Notebook: replacements in a nanobody facing a mite TRAPP subunit

The chemical problem is a greasy surface with a charged rim. The target is a trafficking protein particle complex subunit from Gamasina, a group of mites; such subunits belong to complexes that help tether transport vesicles. At the site studied here, one target helix presents H30, L33, Y34, L36, H37 and L40, and neighboring strands add I8, L15, Y16, L17 and T19. Around this patch lie the acids D11, E125 and E126. A binder must cover the hydrophobic part, offer hydrogen bonds to the two histidines, and meet the acids with suitable partners.

The binder is a nanobody, numbered sequentially along the chain shown, as is the target. Every structure and every outcome below is computed by a prediction model; nothing has been measured at the bench.

Target sequence: MAVALALINKDNSPLYLRTVAEPANGEVAHKLLYMLHTSLDVVEEKVNSSVPGKNDSRDLCLGVLYSLDEYKLYGYVTNTKIKIVIIVELGVAVQFRDNDLRNWFNRLHQAYTEVISNPFYVAGEEIKSKKFEAVVNDIMRKQ

Starting nanobody sequence: DVQLQASGGGSVQAGGSLRLSCVASQNIKRFFTMGWYRQVPGSQRERVALIYLNHTTYAGSVEGRFTISRDNAKNSIYLQMNNLKPEDSAVYYCRAYSRNQYWGQGTQVTVSS

Predicted starting complex, target first:
């Protein structure tokens, strides 16, 4: 039940944003995008309170950033300070599990690594890779 | 540090069009959100339109009539306002937001019946 996700550069500029909000209901889209935006301060707080070297490359998850209504936001930070945020909607048909969330983050991280390995990609620019988009579509379709 | 210069306001008859511009002093790709708010004297500023990378959102009262756009090369955002109504009369402010928020100076839009 991933309803939104973002990849965010180390300077907090967005690299990729995706929501499932209805086009005809701008309030839901605004709420999801607002929550992605406000999560940046929480991500920075968790990263700054972490002890260097305690997070090995296998556990870059920050856990729950915060909850609002039926939504929970989860964070993940790479060693190069790329931030990934996923919004999950709770109480729909299928409950997600923590292992699913870790799998989603790992797949997005790996997909991002492939994006930056392309010599034609300019670091810091919006991600427009179709291969990356396919990973996002698969994560959000399995709701 | 970040300065936003809004322009393009003016007076127009109902049914007319205006295009607002907001030029930032920094690369606008650095901001998570940019957009337009408006304020009528005695009221709070209200959201008009926001742009987040490749997403746009609109207040219901302006959807279908207003279009926000971004030009990264000019460090600018725009608000194309069509089919203007007297109730659209307000001071329009541009905003840029990442962790800190920045507001432009307002530009007055006046729509006469």
């Amino acid at each position: 039940m991933a309803v939104a996700l973002a990849l965010i550069n180390k300077d907090n500029s967005p690299l990729y944003l995706r929501t499932v909000a209805e086009p005809a209901n701008g309030e839901v889209a605004h709420k999801l995008l607002y929550m992605l935006h406000t999560s940046l301060d929480v991500v920075e707080e968790k990263v700054n309170s972490s002890v260097p070297g305690k997070n090995d490359s296998r556990d870059l998850c920050l856990g729950v950033l915060y909850s609002l209504d039926e939504y929970k936001l989860y964070g993940y930070v790479t060693n190069t300070k790329i931030k990934i945020v996923i919004i999950v909607e709770l109480g729909v048909a299928v409950q997600f599990r923590d292992n699913d969330l870790r799998n989603w983050f790992n797949r997005l991280h790996q997909a991002y690594t492939e994006v930056i390995s392309n010599p034609f990609y300019v670091a810091g620019e919006e991600i427009k890779s179709k291969k990356f988009e396919a990973v996002v579509n698969d994560i959000m379709r399995k709701q | 540090d970040v300065q936003l210069q809004a322009s393009g306001g003016g007076s127009v008859q109902a049914g007319g069009s205006l295009r607002l511009s907001c030029v930032a002093s920094q690369n606008i790709k650095r901001f998570f959100t940019m957009g337009w708010y408006r304020q009528v004297p005695g009221s709070q500023r209200e959201r008009v339109a926001l742009i987040y990378l490749n997403h746009t959102t609109y207040a219901g009262s302006v959807e279908g009539r207003f279009t926000i756009s971004r030009d990264n090369a000019k460090n600018s955002i725009y608000l194309q306002m069509n089919n203007l109504k007297p109730e659209d009369s307000a001071v329009y402010y541009c905003r840029a937001y990442s962790r800190n928020q920045y507001w432009g100076q307002g530009t007055q839009v006046t729509v006469s019946s």

In the starting model, CDR1 supplies K29 and R30, which form salt bridges with target E125 and D11, and F32, which sits among I8, P14, L17, L36, H37 and L40. CDR2 lays Y52, L53, H55 and T57 across the strands and helix. CDR3 brings Y97 and S98 to H37. This design is the first current lead, and all replacements are made in the nanobody.

1. Step 1 makes two replacements in CDR2, H55N/T57A. The result is a poorer predicted binder, and the current lead stays as it is. H55 bonds through its side chain to the backbone of target L17 and also rests against L17 and L33; N55 keeps the bond but loses the hydrophobic contact. T57 lies against A29 and H30, while A57 only grazes G26. The modelled pose also shifts. A likely reason is that the smaller side chains cover less of the target's surface.

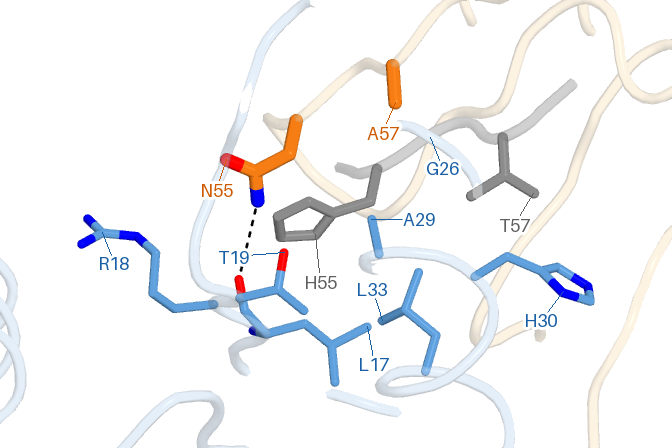
Close-up of H55N and T57A near target L17, G26, A29, H30 and L33, with the old side chains gray, the new ones orange and the target's residues blue. The close-ups each come from a single predicted structure, whose polar contacts are dashed; the text follows the consensus of the predictions, so the two can differ.

2. Step 2 combines K29R and T33Y in CDR1 with Q101D in CDR3. It comes out as an equal predicted binder, so the current lead is kept. K29 has a salt bridge with target E125, but R29 only skims S13 and P14. T33 bonds to H37, whereas Y33 bonds to H30 and lies against H30 and L33. Position 101 has no steady contact before or after. Perhaps the larger aromatic surface of Y33 offsets the lost salt bridge, though the pose shifts and the effects cannot be separated.

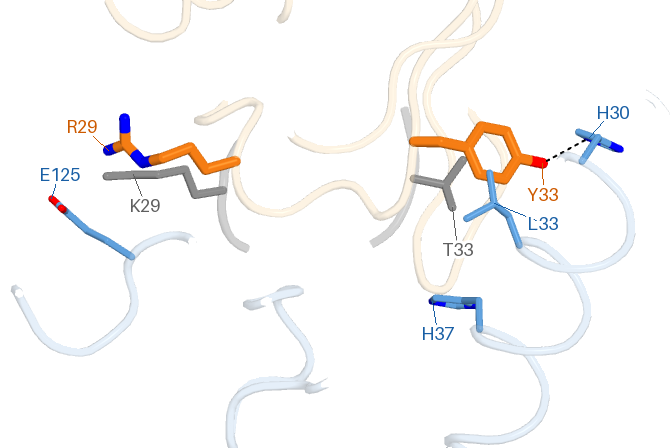
Close-up of K29R and T33Y with target H30, L33, H37 and E125.

3. Step 3 replaces L50 and T57 in CDR2 and Y97 in CDR3, as L50Y/T57D/Y97M. This is a far poorer predicted binder, and the current lead is unchanged. In the lead, L50 lightly meets target H30, T57 covers A29 and H30, and Y97 lies against H37. The model finds no dependable placement for the variant, so its new contacts cannot be read. One plausible contributor is the charge of D57, which would replace a side chain resting against target A29, but three changes arrive together and none can be blamed alone.

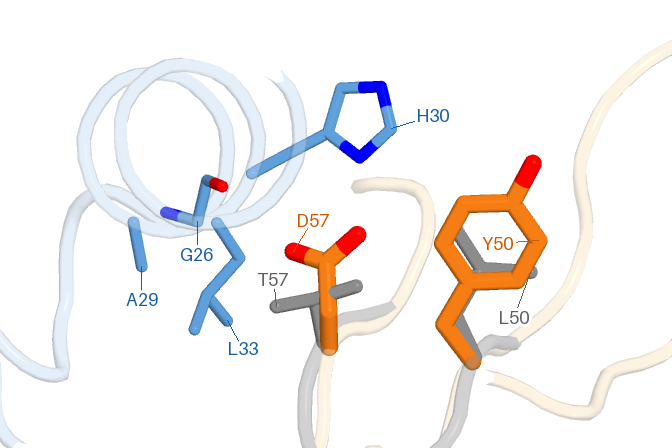
Close-up of T57D and L50Y, laid onto the earlier design's pose, with target G26, A29, H30 and L33.

4. Step 4 pairs T33Y in CDR1 with N100K in CDR3. The pair is a poorer predicted binder and is not carried forward. Y33 gives up the bond T33 makes to target H37, and instead bonds to H30 and lies against H30 and L33, as in step 2. Neither N100 nor K100 holds a steady contact. S54 is not yet present, and N54 gains a bond to E126 as the pose shifts. These contacts do not explain the fall.

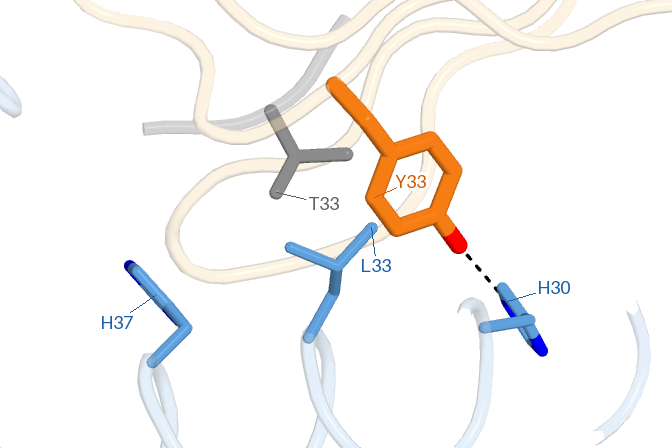
Close-up of T33Y beside target H30, L33 and H37.

5. Step 5 brings F31M in CDR1 together with Y52W in CDR2. The outcome is a far poorer predicted binder, leaving the current lead in place. F31 makes only slight contact with target P14, while Y52 bonds to H30 and covers L33. The variant has no reliable modelled pose from which to read what M31 and W52 do. Tryptophan is bulkier than tyrosine and lacks its hydroxyl, so W52 may fill this spot less well; F31M remains a possible contributor.

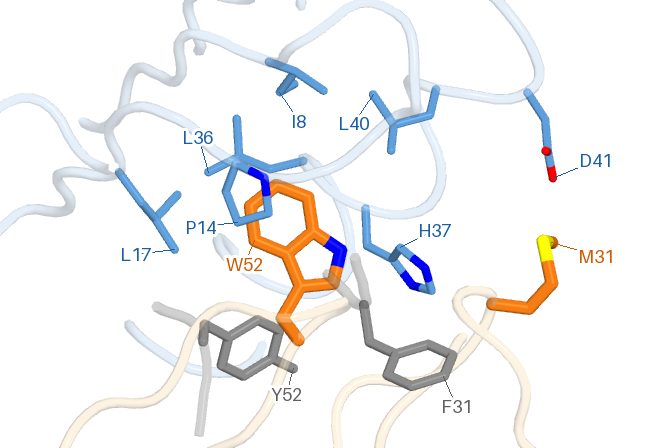
Close-up of Y52W and F31M with target I8, P14, L17, L36, H37, L40 and D41.

6. Step 6 makes three replacements, F32Q in CDR1 and Y52D/L53V in CDR2. It is a far poorer predicted binder, and the current lead holds. All three starting residues have substantial roles: F32 sits among target I8, P14, L17, L36, H37 and L40; Y52 meets H30 and L33; L53 covers P14, L15, Y16, L17 and E126. No trustworthy pose emerges for the variant. The likely problem is that polar Q32 and charged D52 suit a hydrophobic surface poorly, with L53V also trimming bulk, but the shares are unknown.

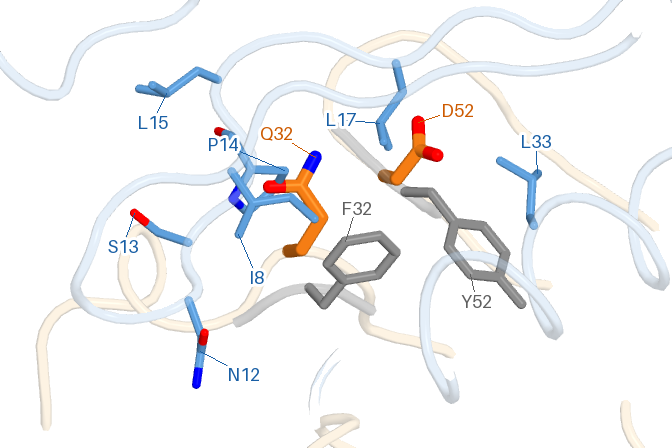
Close-up of F32Q and Y52D, laid onto the earlier design's pose, with target I8, N12, S13, P14, L15, L17 and L33.

7. Step 7 spans all three loops: T33Y in CDR1, N54S in CDR2 and S98G in CDR3. The combination is a better predicted binder and becomes the current lead, so Y33, S54 and G98 are carried forward. Y33 exchanges T33's bond to target H37 for one to H30, and covers H30, L33, Y34 and H37. S54 bonds to E126 through both backbone and side chain, where N54 has only light contact. G98 keeps the backbone bond to H37. H55 no longer lies against L17. The added aromatic contact and the new bonds to E126 plausibly help, but the three effects are not isolated.

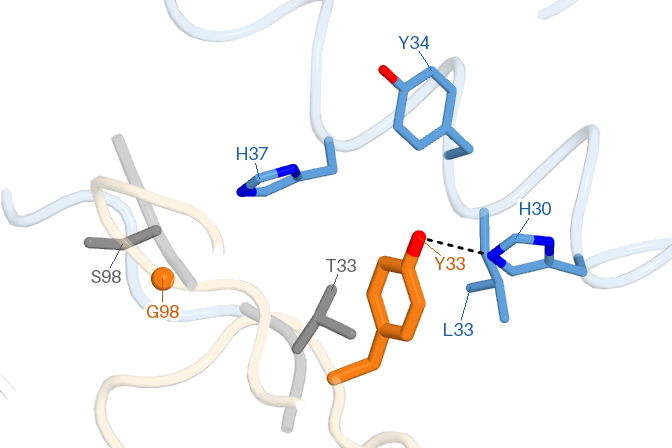
Close-up of T33Y and S98G around target H30, L33, Y34 and H37.

8. Step 8 tests Y52R in CDR2 with G98N in CDR3. Against the new lead, this is a poorer predicted binder, and Y52 and G98 remain. R52 still touches target L17 and L33 and gains a salt bridge with E22. N98 lies against H37 but loses the backbone bond that G98 makes there. Elsewhere, R30 loses its salt bridge with D11 and R47 its bond to H30. The gain at E22 probably does not repay these losses.

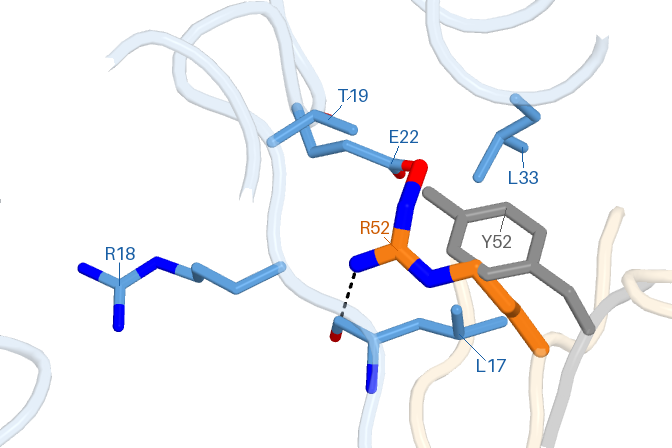
Close-up of Y52R with target L17, R18, T19, E22 and L33.

9. Step 9 adds a CDR3 replacement to the previous pair, giving Y52R/G98N/N100R. It is a far poorer predicted binder, and the current lead stands. R52 now touches only target L17, without the salt bridge to E22, and N98 again replaces G98's backbone bond with side-chain contact to H37. R100 has no steady target contact, just like N100. Since N100R is the only difference from step 8, it accounts for the further predicted drop, though its own contacts do not show why.

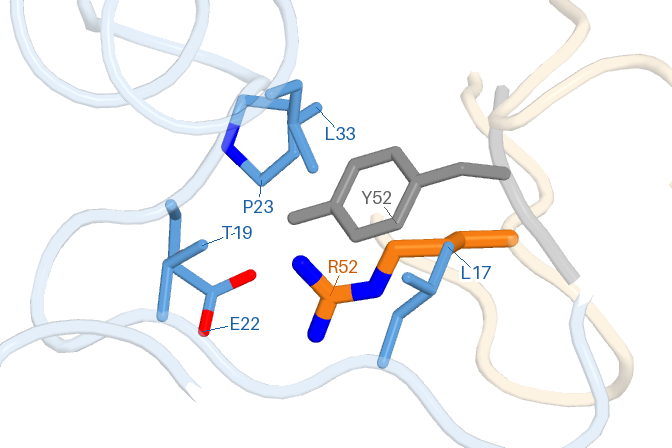
Close-up of Y52R with target L17, T19, E22, P23 and L33.

10. Step 10 returns to the CDR2 pair H55N/T57A, now in the current lead with Y33, S54 and G98. Here it is a better predicted binder and becomes the new lead, carrying N55 and A57 forward. N55 preserves the side-chain bond to the backbone of target L17. A57 sits lightly near P23, G26 and A29, much as T57 does near E22, G26 and A29. Nearby, the backbone of Y58 gains bonds to the backbones of P23 and G26. Unlike in step 1, H55 has no hydrophobic contact with L17 left to lose, which may be why the same pair now fares differently.

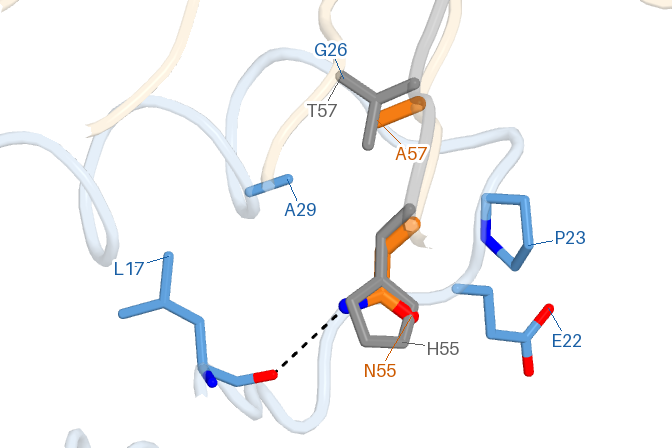
Close-up of T57A and H55N with target L17, E22, P23, G26 and A29.

11. Step 11 joins K29R in CDR1 to A57W/Y58F in CDR2. The variant is a far poorer predicted binder, so the current lead is retained. R29 loses the salt bridge with target E125 and only brushes S13, P14 and E125. W57 lies against N25 and G26, but F58 has no steady contact, and the backbone bonds of Y58 to P23 and G26 are gone. The large W57 may crowd the close approach that A57 allows, although the other two replacements could also matter.

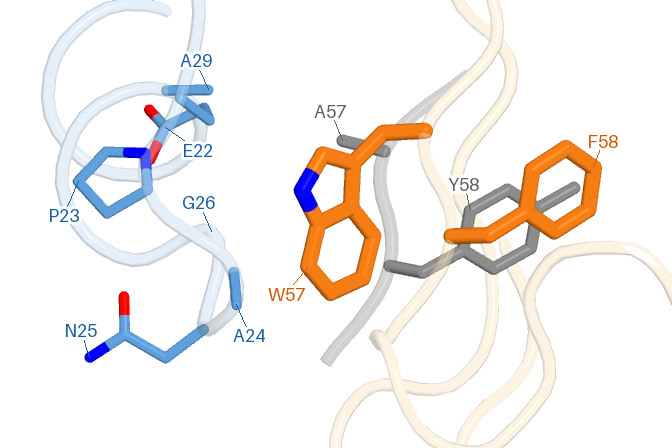
Close-up of A57W and Y58F near target E22, P23, A24, N25, G26 and A29.

12. Step 12 changes S54I in CDR2 and Y97D in CDR3. This proves a far poorer predicted binder, and S54 and Y97 stay. I54 keeps the backbone bond to target E126 but loses the side-chain bond, since isoleucine has no polar group to offer. D97 loses Y97's bond to H30 and finds no steady contact. R70 gains a salt bridge with E126, evidently without making up the difference. The two losses cannot be weighed separately.

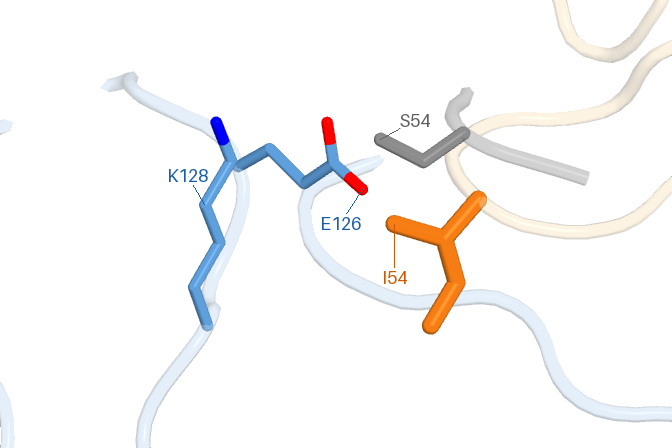
Close-up of S54I with target E126 and K128.

13. Step 13 puts K29R in CDR1 with Y97G/Q101D in CDR3. The trio is an equal predicted binder, and the current lead is not changed. R29 trades the salt bridge with target E125 for a side-chain bond to the backbone of G124. G97 gives up Y97's bond to H30, but R95 gains one to the same histidine, which may compensate. Q101's light contact with Y34 disappears. The backbone bonds of Y58 are lost as well, so losing them need not bring a predicted decline.

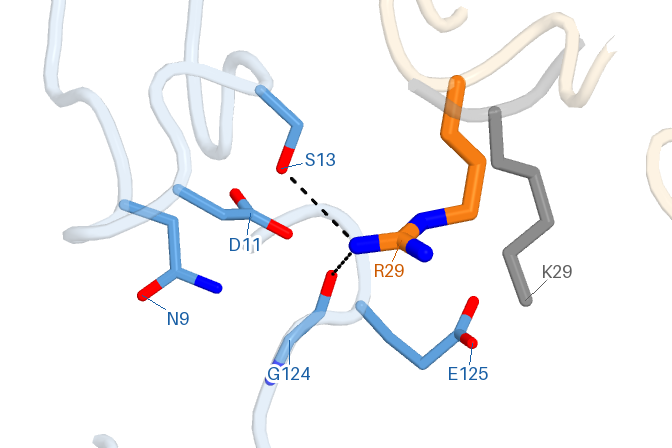
Close-up of K29R with target N9, D11, S13, G124 and E125.

14. Step 14 combines F31L in CDR1, Y52H in CDR2 and Y97V in CDR3. It is a far poorer predicted binder and leaves the current lead untouched. L31 makes the same slight contact with target P14 as F31. H52 only grazes L17, where Y52 covers L17 and L33. V97 loses the bond to H30 and lightly meets Y34, while R95 again bonds to H30. The smaller, more polar H52 probably covers the hydrophobic surface less well, but Y97V may share the cost.

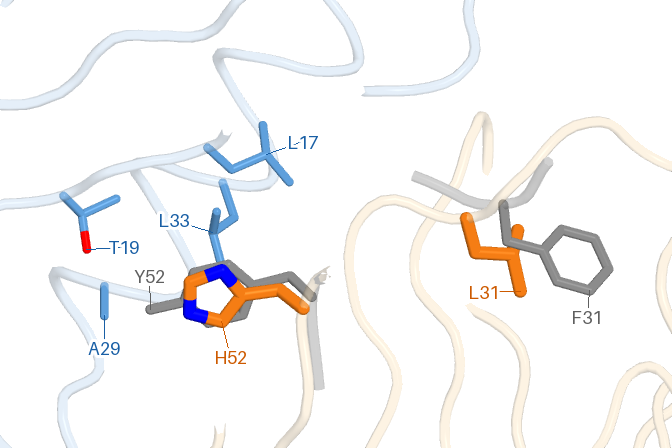
Close-up of Y52H and F31L with target L17, T19, A29 and L33.

15. Step 15 tries K29R in CDR1 alongside A57V in CDR2. The pair is a poorer predicted binder, and the current lead keeps K29 and A57. R29 holds the salt bridge with target E125, as expected of another positive side chain. V57 makes fuller contact with G26 and A29, yet N55 loses its bond to the backbone of L17 and Y58 its backbone bonds to P23 and G26. The extra bulk of V57 may disturb its neighbors, though the pair does not prove it.

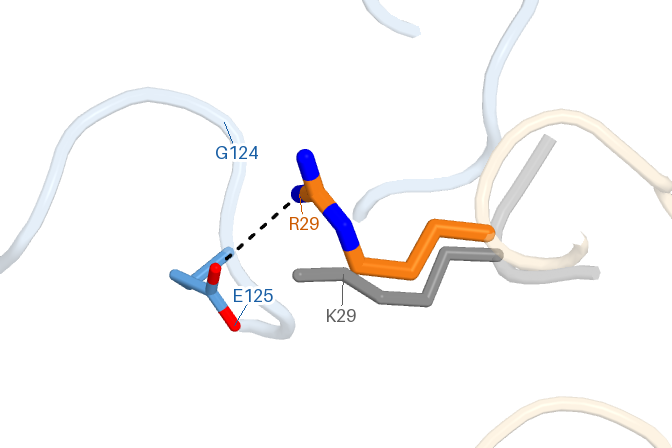
Close-up of K29R with target G124 and E125.

16. Step 16 replaces one residue in each loop: Y33V in CDR1, L53W in CDR2 and G98T in CDR3. It is a far poorer predicted binder, and the current lead remains. Y33 bonds to target H30 and covers H30, L33 and Y34; L53 lies along P14, Y16, L17 and E126; G98 has its backbone bond to H37. The model gives no firm pose for the variant. V33 cannot supply tyrosine's ring or hydroxyl, a plausible source of loss, but W53 and T98 may contribute.

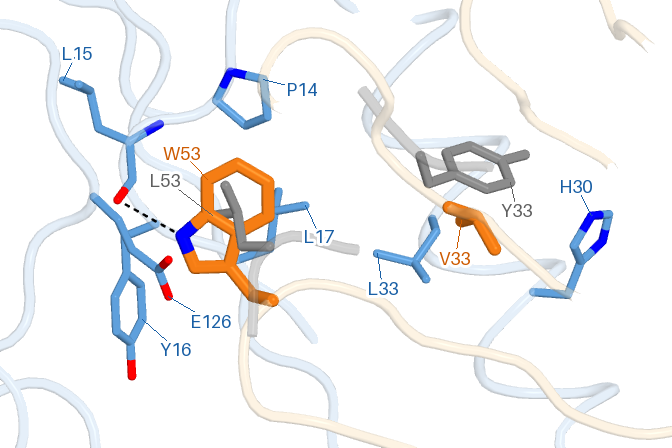
Close-up of L53W and Y33V with target P14, L15, Y16, L17, H30, L33 and E126.

The overall best is therefore the lead set in step 10, which carries T33Y/N54S/H55N/T57A/S98G and is a far better predicted binder than the starting nanobody.

Final nanobody sequence: DVQLQASGGGSVQAGGSLRLSCVASQNIKRFFYMGWYRQVPGSQRERVALIYLSNTAYAGSVEGRFTISRDNAKNSIYLQMNNLKPEDSAVYYCRAYGRNQYWGQGTQVTVSS

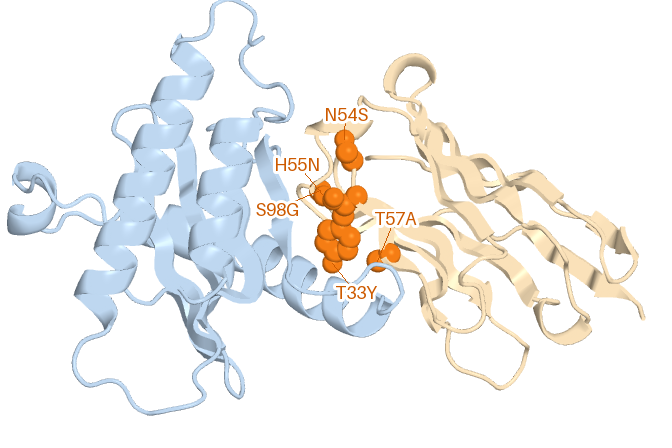
The whole final complex, with the target pale blue, the nanobody pale orange, and the side chains that differ from the start shown as orange spheres.

What does this target want from a binder? The predictions favor a hydrophobic and aromatic center. In the final model, F32 fills the patch formed by target I8, P14, L17, L36, H37 and L40, Y33 and Y52 cover the helix and strand, and L53 lies along P14, Y16 and L17. Y52 is the most consistent case: W, D, R and H all appear only in poorer predicted binders, though always with other replacements. The evidence for keeping F32 and L53 is similar in kind but thinner. Y33 depends on its partners, since T33Y appears in equal, poorer and better combinations.

Around that center, the predictions favor polar partners. A positive side chain at 29 suits E125, and R is tolerated there in some combinations. S54 can bond to E126, which I54 cannot do through its side chain. N55 holds the backbone of L17, but the H55N/T57A pair helps only in the later lead, a reminder that a replacement's value depends on its surroundings. Y97 offers a bond to H30, yet G97 is tolerated in one combination.

Small residues look best at 57 and 98. A57 belongs to the final design, while D, W and V there all occur in poorer variants; G98 keeps its backbone bond to H37, while N and T occur only in poorer ones. The things to avoid, as far as these mixed replacements can show, are polar or charged substitutes for the central aromatics, added bulk at 57, and a positive charge at 100, where R brings a further predicted loss and K appears in a poorer pair.